Student: How does an antibody grip a surface crowded with acidic side chains, yet interrupted by arginines and hydrophobic patches? That is the problem at this site on acylphosphatase from Burkholderia ambifaria.

The target is: MSRNELDERIETYYVRVRGVVQGVGFRHATVREAHALKLRGWVANLEDGSVEAMIQGPGAQIDRMLAWLRHGPPAARVTEVTFEERLIERRFDRFQQQ

The starting antibody Fv is: VH: QVQLQESGPGLVKPSETLSLTCTVSGFSVGQYLSHWVRQAPGKGLEWLGVIDSVSNAIYNTPFTSRLTISVDTSKNQFSLKLSSVTAADTAVYYCARQPGRYFLHWGQGTLVTVSS VL: EIVLTQSPDFQSVTPKEKVTITCRASQSVSDRLHWYQQKPDQSPKLLIKHASTLHSGIPSRFSGSGSGTDFTLTINSLEAEDAATYYCQQMFRWPYTFGQGTKLEIK

Tutor: All structures and binding changes here are computed, and none is confirmed by measurement. HC and LC mark the binder's heavy and light chain residues, numbered sequentially along each chain; unmarked residues are the target's.

Student: Can you tell me whether HC L104Y damages the interface?

Tutor: Yes, predicted binding suffers. HC L104, in CDR-H3, rests against E5. Tyrosine may be too bulky there, but the variant has no reliable pose to show it.

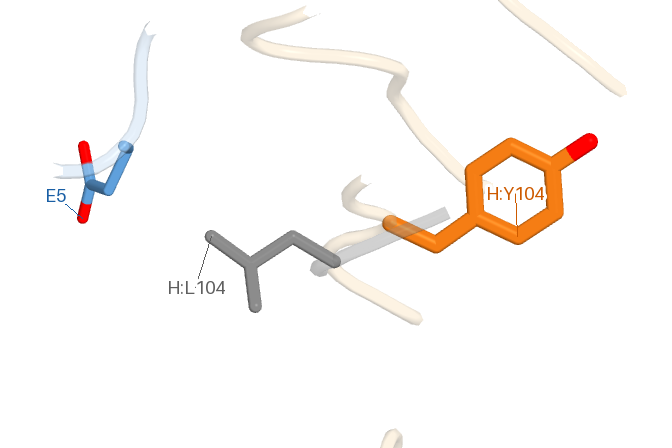
HC L104Y overlaid near target E5, with the old side chain gray, the new orange and the target blue. Dashes in these pictures mark polar contacts in a single prediction; the description keeps to bonds found in a majority of the models.

Student: What happens to binding if we go with LC R93K?

Tutor: Nothing really; the prediction is roughly unchanged. Either cation at this CDR-L3 position only grazes F83. The starting design stays.

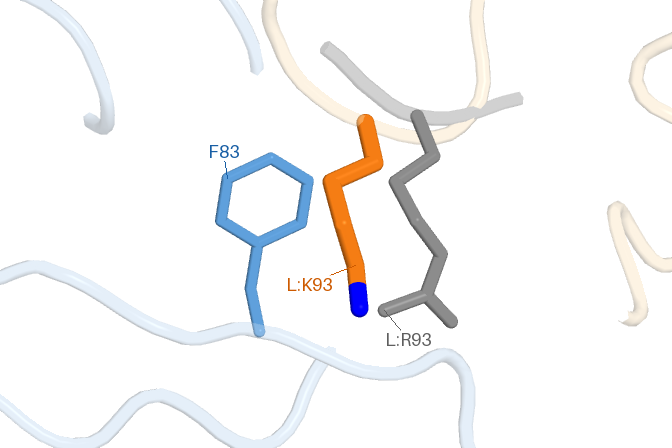
LC R93K beside target F83.

Student: Do HC D52E and HC R101L together reduce affinity?

Tutor: Yes, predicted affinity falls sharply. HC D52, in CDR-H2, only brushes R64 and A67, while HC R101, in CDR-H3, forms salt bridges with E11 and D63 and lies against Y13 and G59. Leucine cannot pair with those acids, but with both substitutions present and the pose uncertain, neither takes the blame alone.

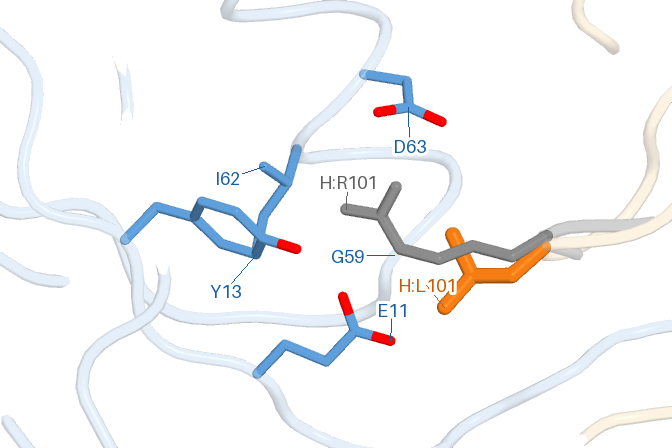
HC R101L overlaid among target E11, Y13, G59, I62 and D63.

Student: Is HC D52N alone an upgrade?

Tutor: No, a large predicted downgrade, with no dependable pose. Asparagine keeps the size but removes the charge. The aspartate's faint target contacts don't explain this; perhaps it supports the loop's shape.

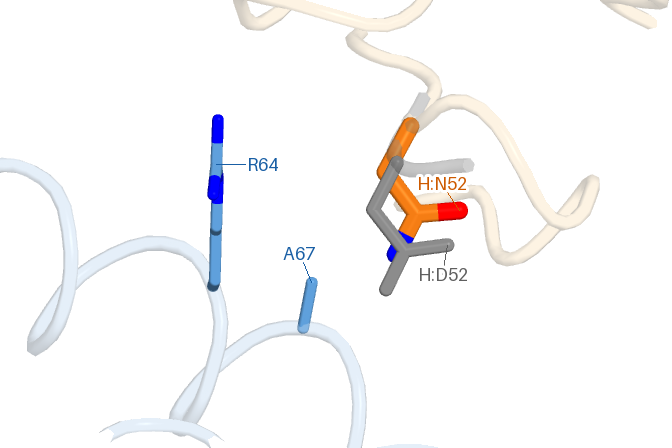
HC D52N near target R64 and A67.

Student: Would HC Y32Q with LC H50W bind any differently from the best design so far?

Tutor: Yes, more strongly in the prediction, and both carry forward. In CDR-H1, glutamine gives up the tyrosine's packing against L6 and merely skims L6 and R64. In CDR-L2, tryptophan loses the histidine's hydrogen bond to R9, but still lies against it and bonds to D7. LC R32 also gains contact with E85. A broader ring may suit the target's arginine, though this trial isolates neither substitution.

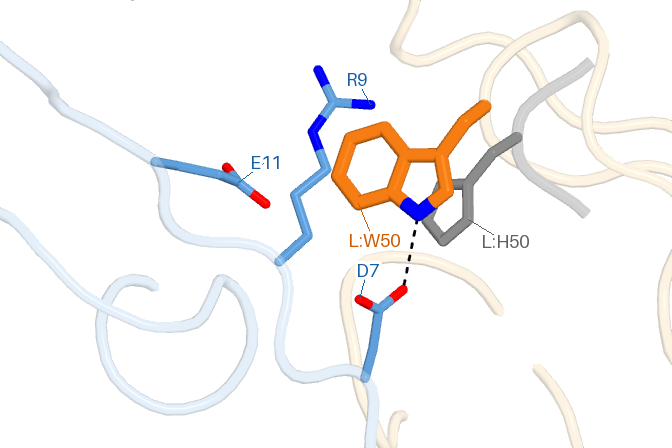
LC H50W with target D7, R9 and E11.

Student: Does HC R101F make this a weaker binder?

Tutor: Yes, weaker as modelled. The salt bridges to E11 and D63 disappear, and the binder docks differently, with the ring against R9 and E11. Hydrophobic bulk seems a poor replacement for a cation between acids.

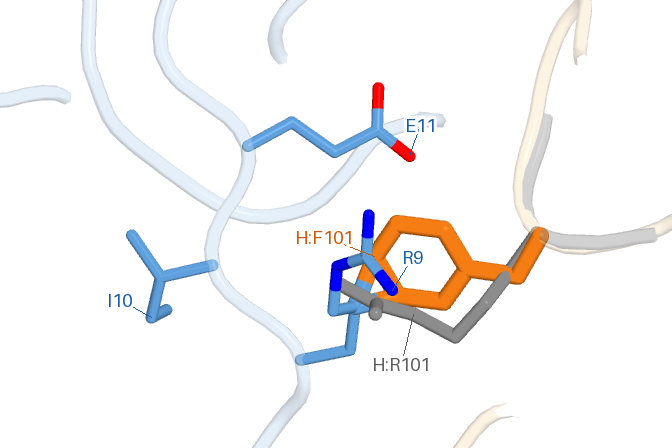
HC R101F overlaid near target R9, I10 and E11.

Student: Would HC R97K with HC G100A damage the interface?

Tutor: Yes, binding is expected to suffer. In CDR-H3, HC R97 lightly touches E5 and L6, and HC G100 grazes D7, G59 and A60. Neither replacement holds a steady contact, and the pose changes. The loop may need arginine's reach or glycine's flexibility.

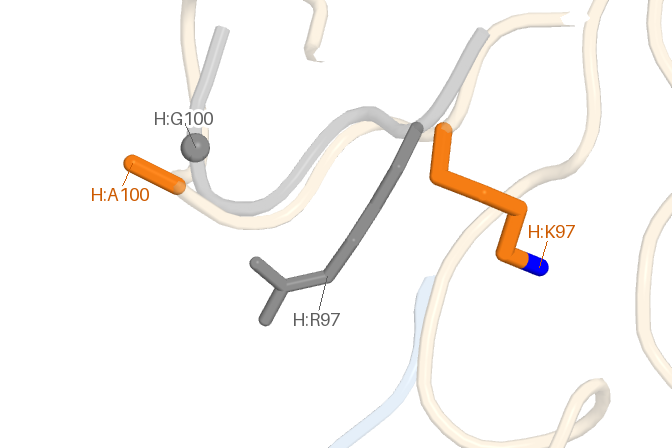
HC R97K and HC G100A overlaid, with no target residue close enough to draw.

Student: What happens with HC Q31Y, HC L33D and LC W94L?

Tutor: Predicted binding gets much weaker, and no trustworthy pose emerges. Beforehand, in CDR-H1, HC Q31 makes a backbone hydrogen bond to R64, and HC L33 sits against D63 and R64. In CDR-L3, LC W94 covers L66, A67, R70 and F83. Aspartate could repel D63, and leucine could leave that largely hydrophobic patch underfilled, but the effects can't be separated.

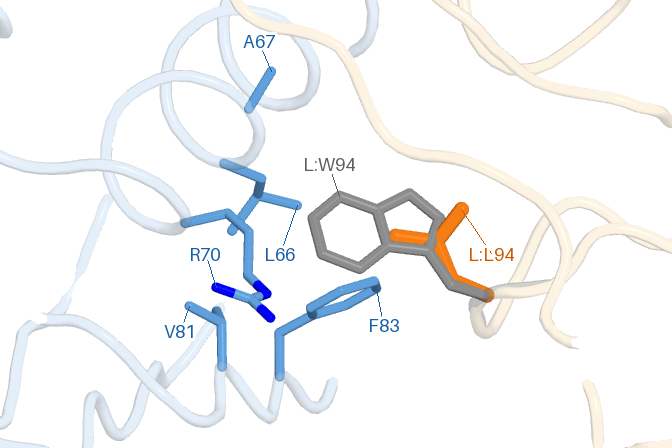
LC W94L overlaid among target L66, A67, R70, V81 and F83.

Student: Does LC F92Y reduce affinity?

Tutor: No, it raises predicted affinity greatly, and it carries forward. This CDR-L3 phenylalanine only skirts Y13, F83 and E85. Tyrosine settles against Y13 and E85 and hydrogen-bonds to the E85 backbone, so its hydroxyl probably anchors the ring to that strand. HC P99 also gains contact with L6.

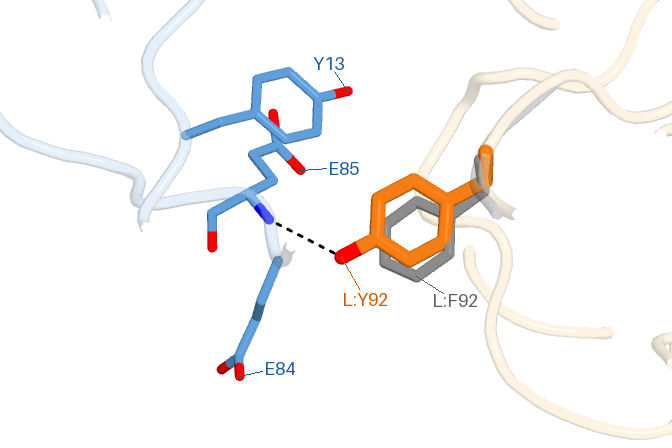
LC F92Y with target Y13, E84 and E85.

Student: Is combining HC A57G, HC Q98L and HC P99T an upgrade?

Tutor: No, a steep computed downgrade. Glycine keeps the CDR-H2 backbone hydrogen bond to H71. In CDR-H3, however, leucine touches D63 without glutamine's hydrogen bond, and threonine meets E5, losing proline's contact with L6 and its backbone bond to D7. HC R101 and LC Y92 also lose their packing against Y13. Lost polar bonds and a looser loop may both contribute.

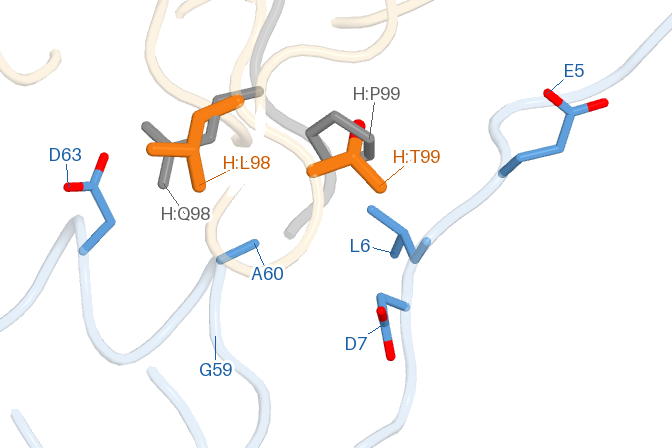
HC P99T and HC Q98L with target E5, L6, D7, G59, A60 and D63.

Student: Would LC R32E bind any differently from the best design so far?

Tutor: Yes, far more weakly by prediction. Although close to the like-charged R9, this CDR-L1 arginine forms salt bridges with E11 and E85 and hydrogen-bonds to Y13. Glutamate keeps no stable contact and the binder sits differently, plausibly repelled by those acids.

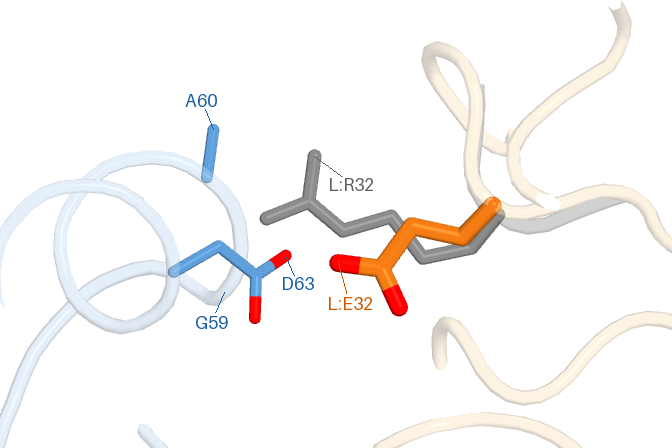
LC R32E overlaid near target G59, A60 and D63.

Student: Does LC Y92L make it a weaker binder?

Tutor: Yes, it is predicted to be weaker. Leucine still meets Y13 but loses both the packing and the backbone bond at E85. Together with the phenylalanine comparison, that suggests the hydroxyl matters.

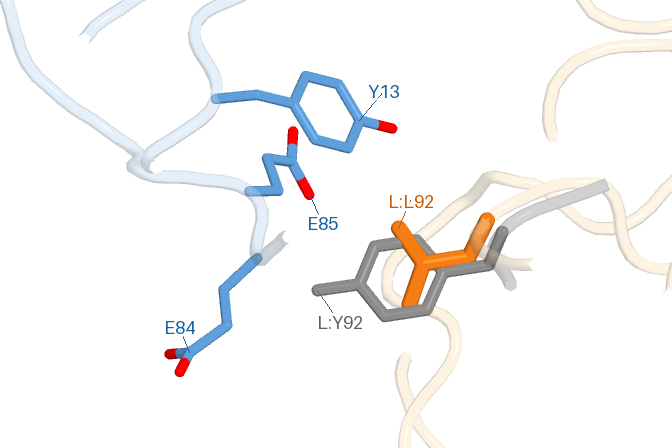
LC Y92L with target Y13, E84 and E85.

Student: Can you tell me whether LC R32Y, LC W50H and LC Y96F damage the interface?

Tutor: No, they are expected to benefit binding, and all carry forward. LC Y32 replaces the salt bridges with hydrogen bonds and packing across E11, Y13 and E85, and removes a positive charge near R9. The restored LC H50 bonds to R9 instead of D7 and loses tryptophan's contact with E11. In CDR-L3, LC F96 forfeits the hydrogen bond to D63, while HC R101 gains packing against G59 and D63. The new tyrosine is a tempting explanation, but the gain belongs to the set.

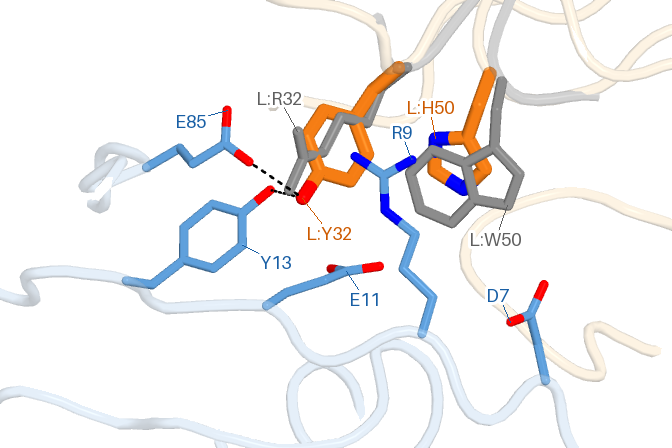
LC R32Y and LC W50H with target D7, R9, E11, Y13 and E85.

Student: What happens if we go with HC Y102R?

Tutor: Modelled binding gets much weaker. This CDR-H3 tyrosine rests on D7 and hydrogen-bonds to it, whereas arginine just brushes E11. The pose shifts, HC P99 loses its backbone bond to D7, and HC R101 loses its bond to Y13. An acidic neighborhood apparently doesn't welcome a cation everywhere.

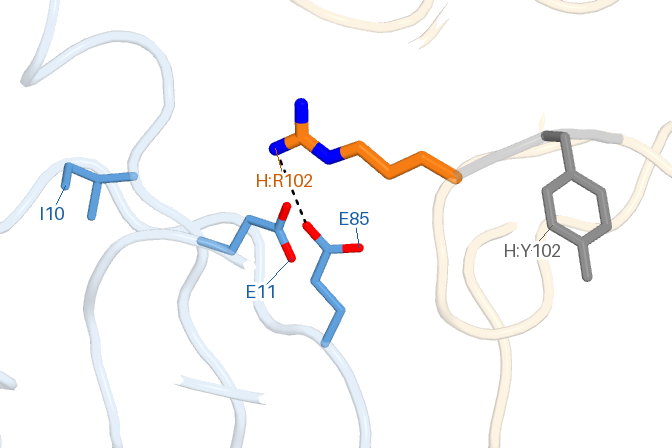
HC Y102R overlaid near target I10, E11 and E85.

Student: Do HC Q32K, HC R101H and LC W94R reduce affinity?

Tutor: Yes, computed affinity drops greatly. In a different pose, lysine bonds to Y13, which the glutamine did not reach. Histidine keeps contact with E11 but lacks arginine's salt bridges, and LC R94 leaves L66, R70 and F83 to graze L87. Disturbing a charged anchor and a hydrophobic one together may be responsible.

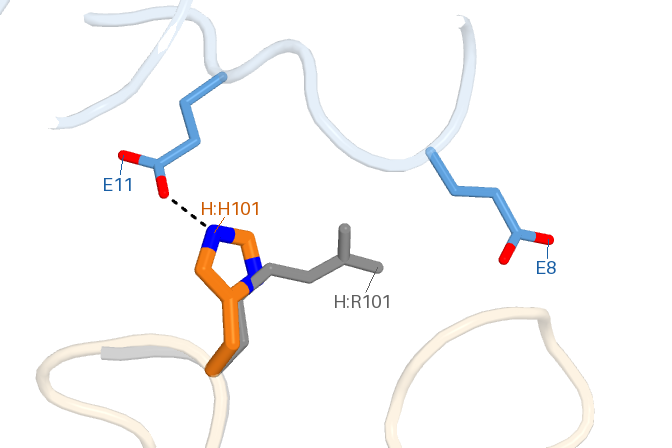
HC R101H overlaid near target E8 and E11.

Student: Which design ranks highest overall?

Tutor: The one carrying HC Y32Q, LC R32Y, LC F92Y and LC Y96F. It is predicted to bind far better than the start, with a confidently modelled interface.

Its sequence is: VH: QVQLQESGPGLVKPSETLSLTCTVSGFSVGQQLSHWVRQAPGKGLEWLGVIDSVSNAIYNTPFTSRLTISVDTSKNQFSLKLSSVTAADTAVYYCARQPGRYFLHWGQGTLVTVSS VL: EIVLTQSPDFQSVTPKEKVTITCRASQSVSDYLHWYQQKPDQSPKLLIKHASTLHSGIPSRFSGSGSGTDFTLTINSLEAEDAATYYCQQMYRWPFTFGQGTKLEIK

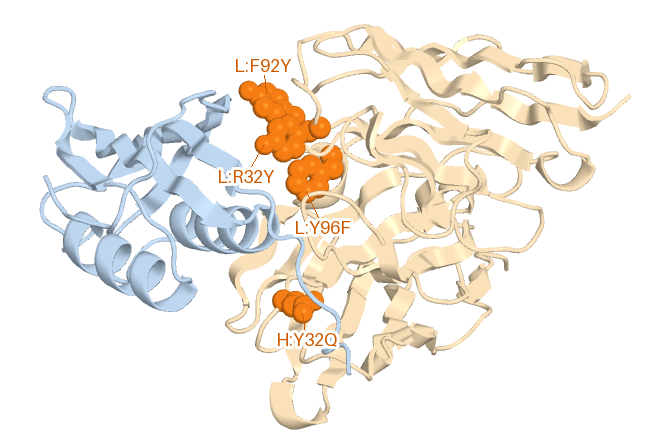
The final complex, with the target pale blue, the binder pale orange and side chains differing from the start as orange spheres.

Student: So what does this target want from a binder?

Tutor: The predictions favor arginine at HC 101 between E11 and D63, tyrosine at HC 102 against D7, and tyrosine at LC 92 reaching the E85 backbone. With less certainty, since the evidence comes from combined substitutions, they favor tyrosine at LC 32 across E11, Y13 and E85, tryptophan at LC 94 over L66 and F83, and leucine at HC 33 against the helix. The same goes for keeping HC Q98 bonded to D63 and HC P99 to D7.

They tolerate lysine at LC 93, but disfavor an acid at LC 32, arginine at HC 102, tyrosine at HC 104, a hydrophobic residue at HC 101, and replacing HC D52, however slight its contact with the target looks.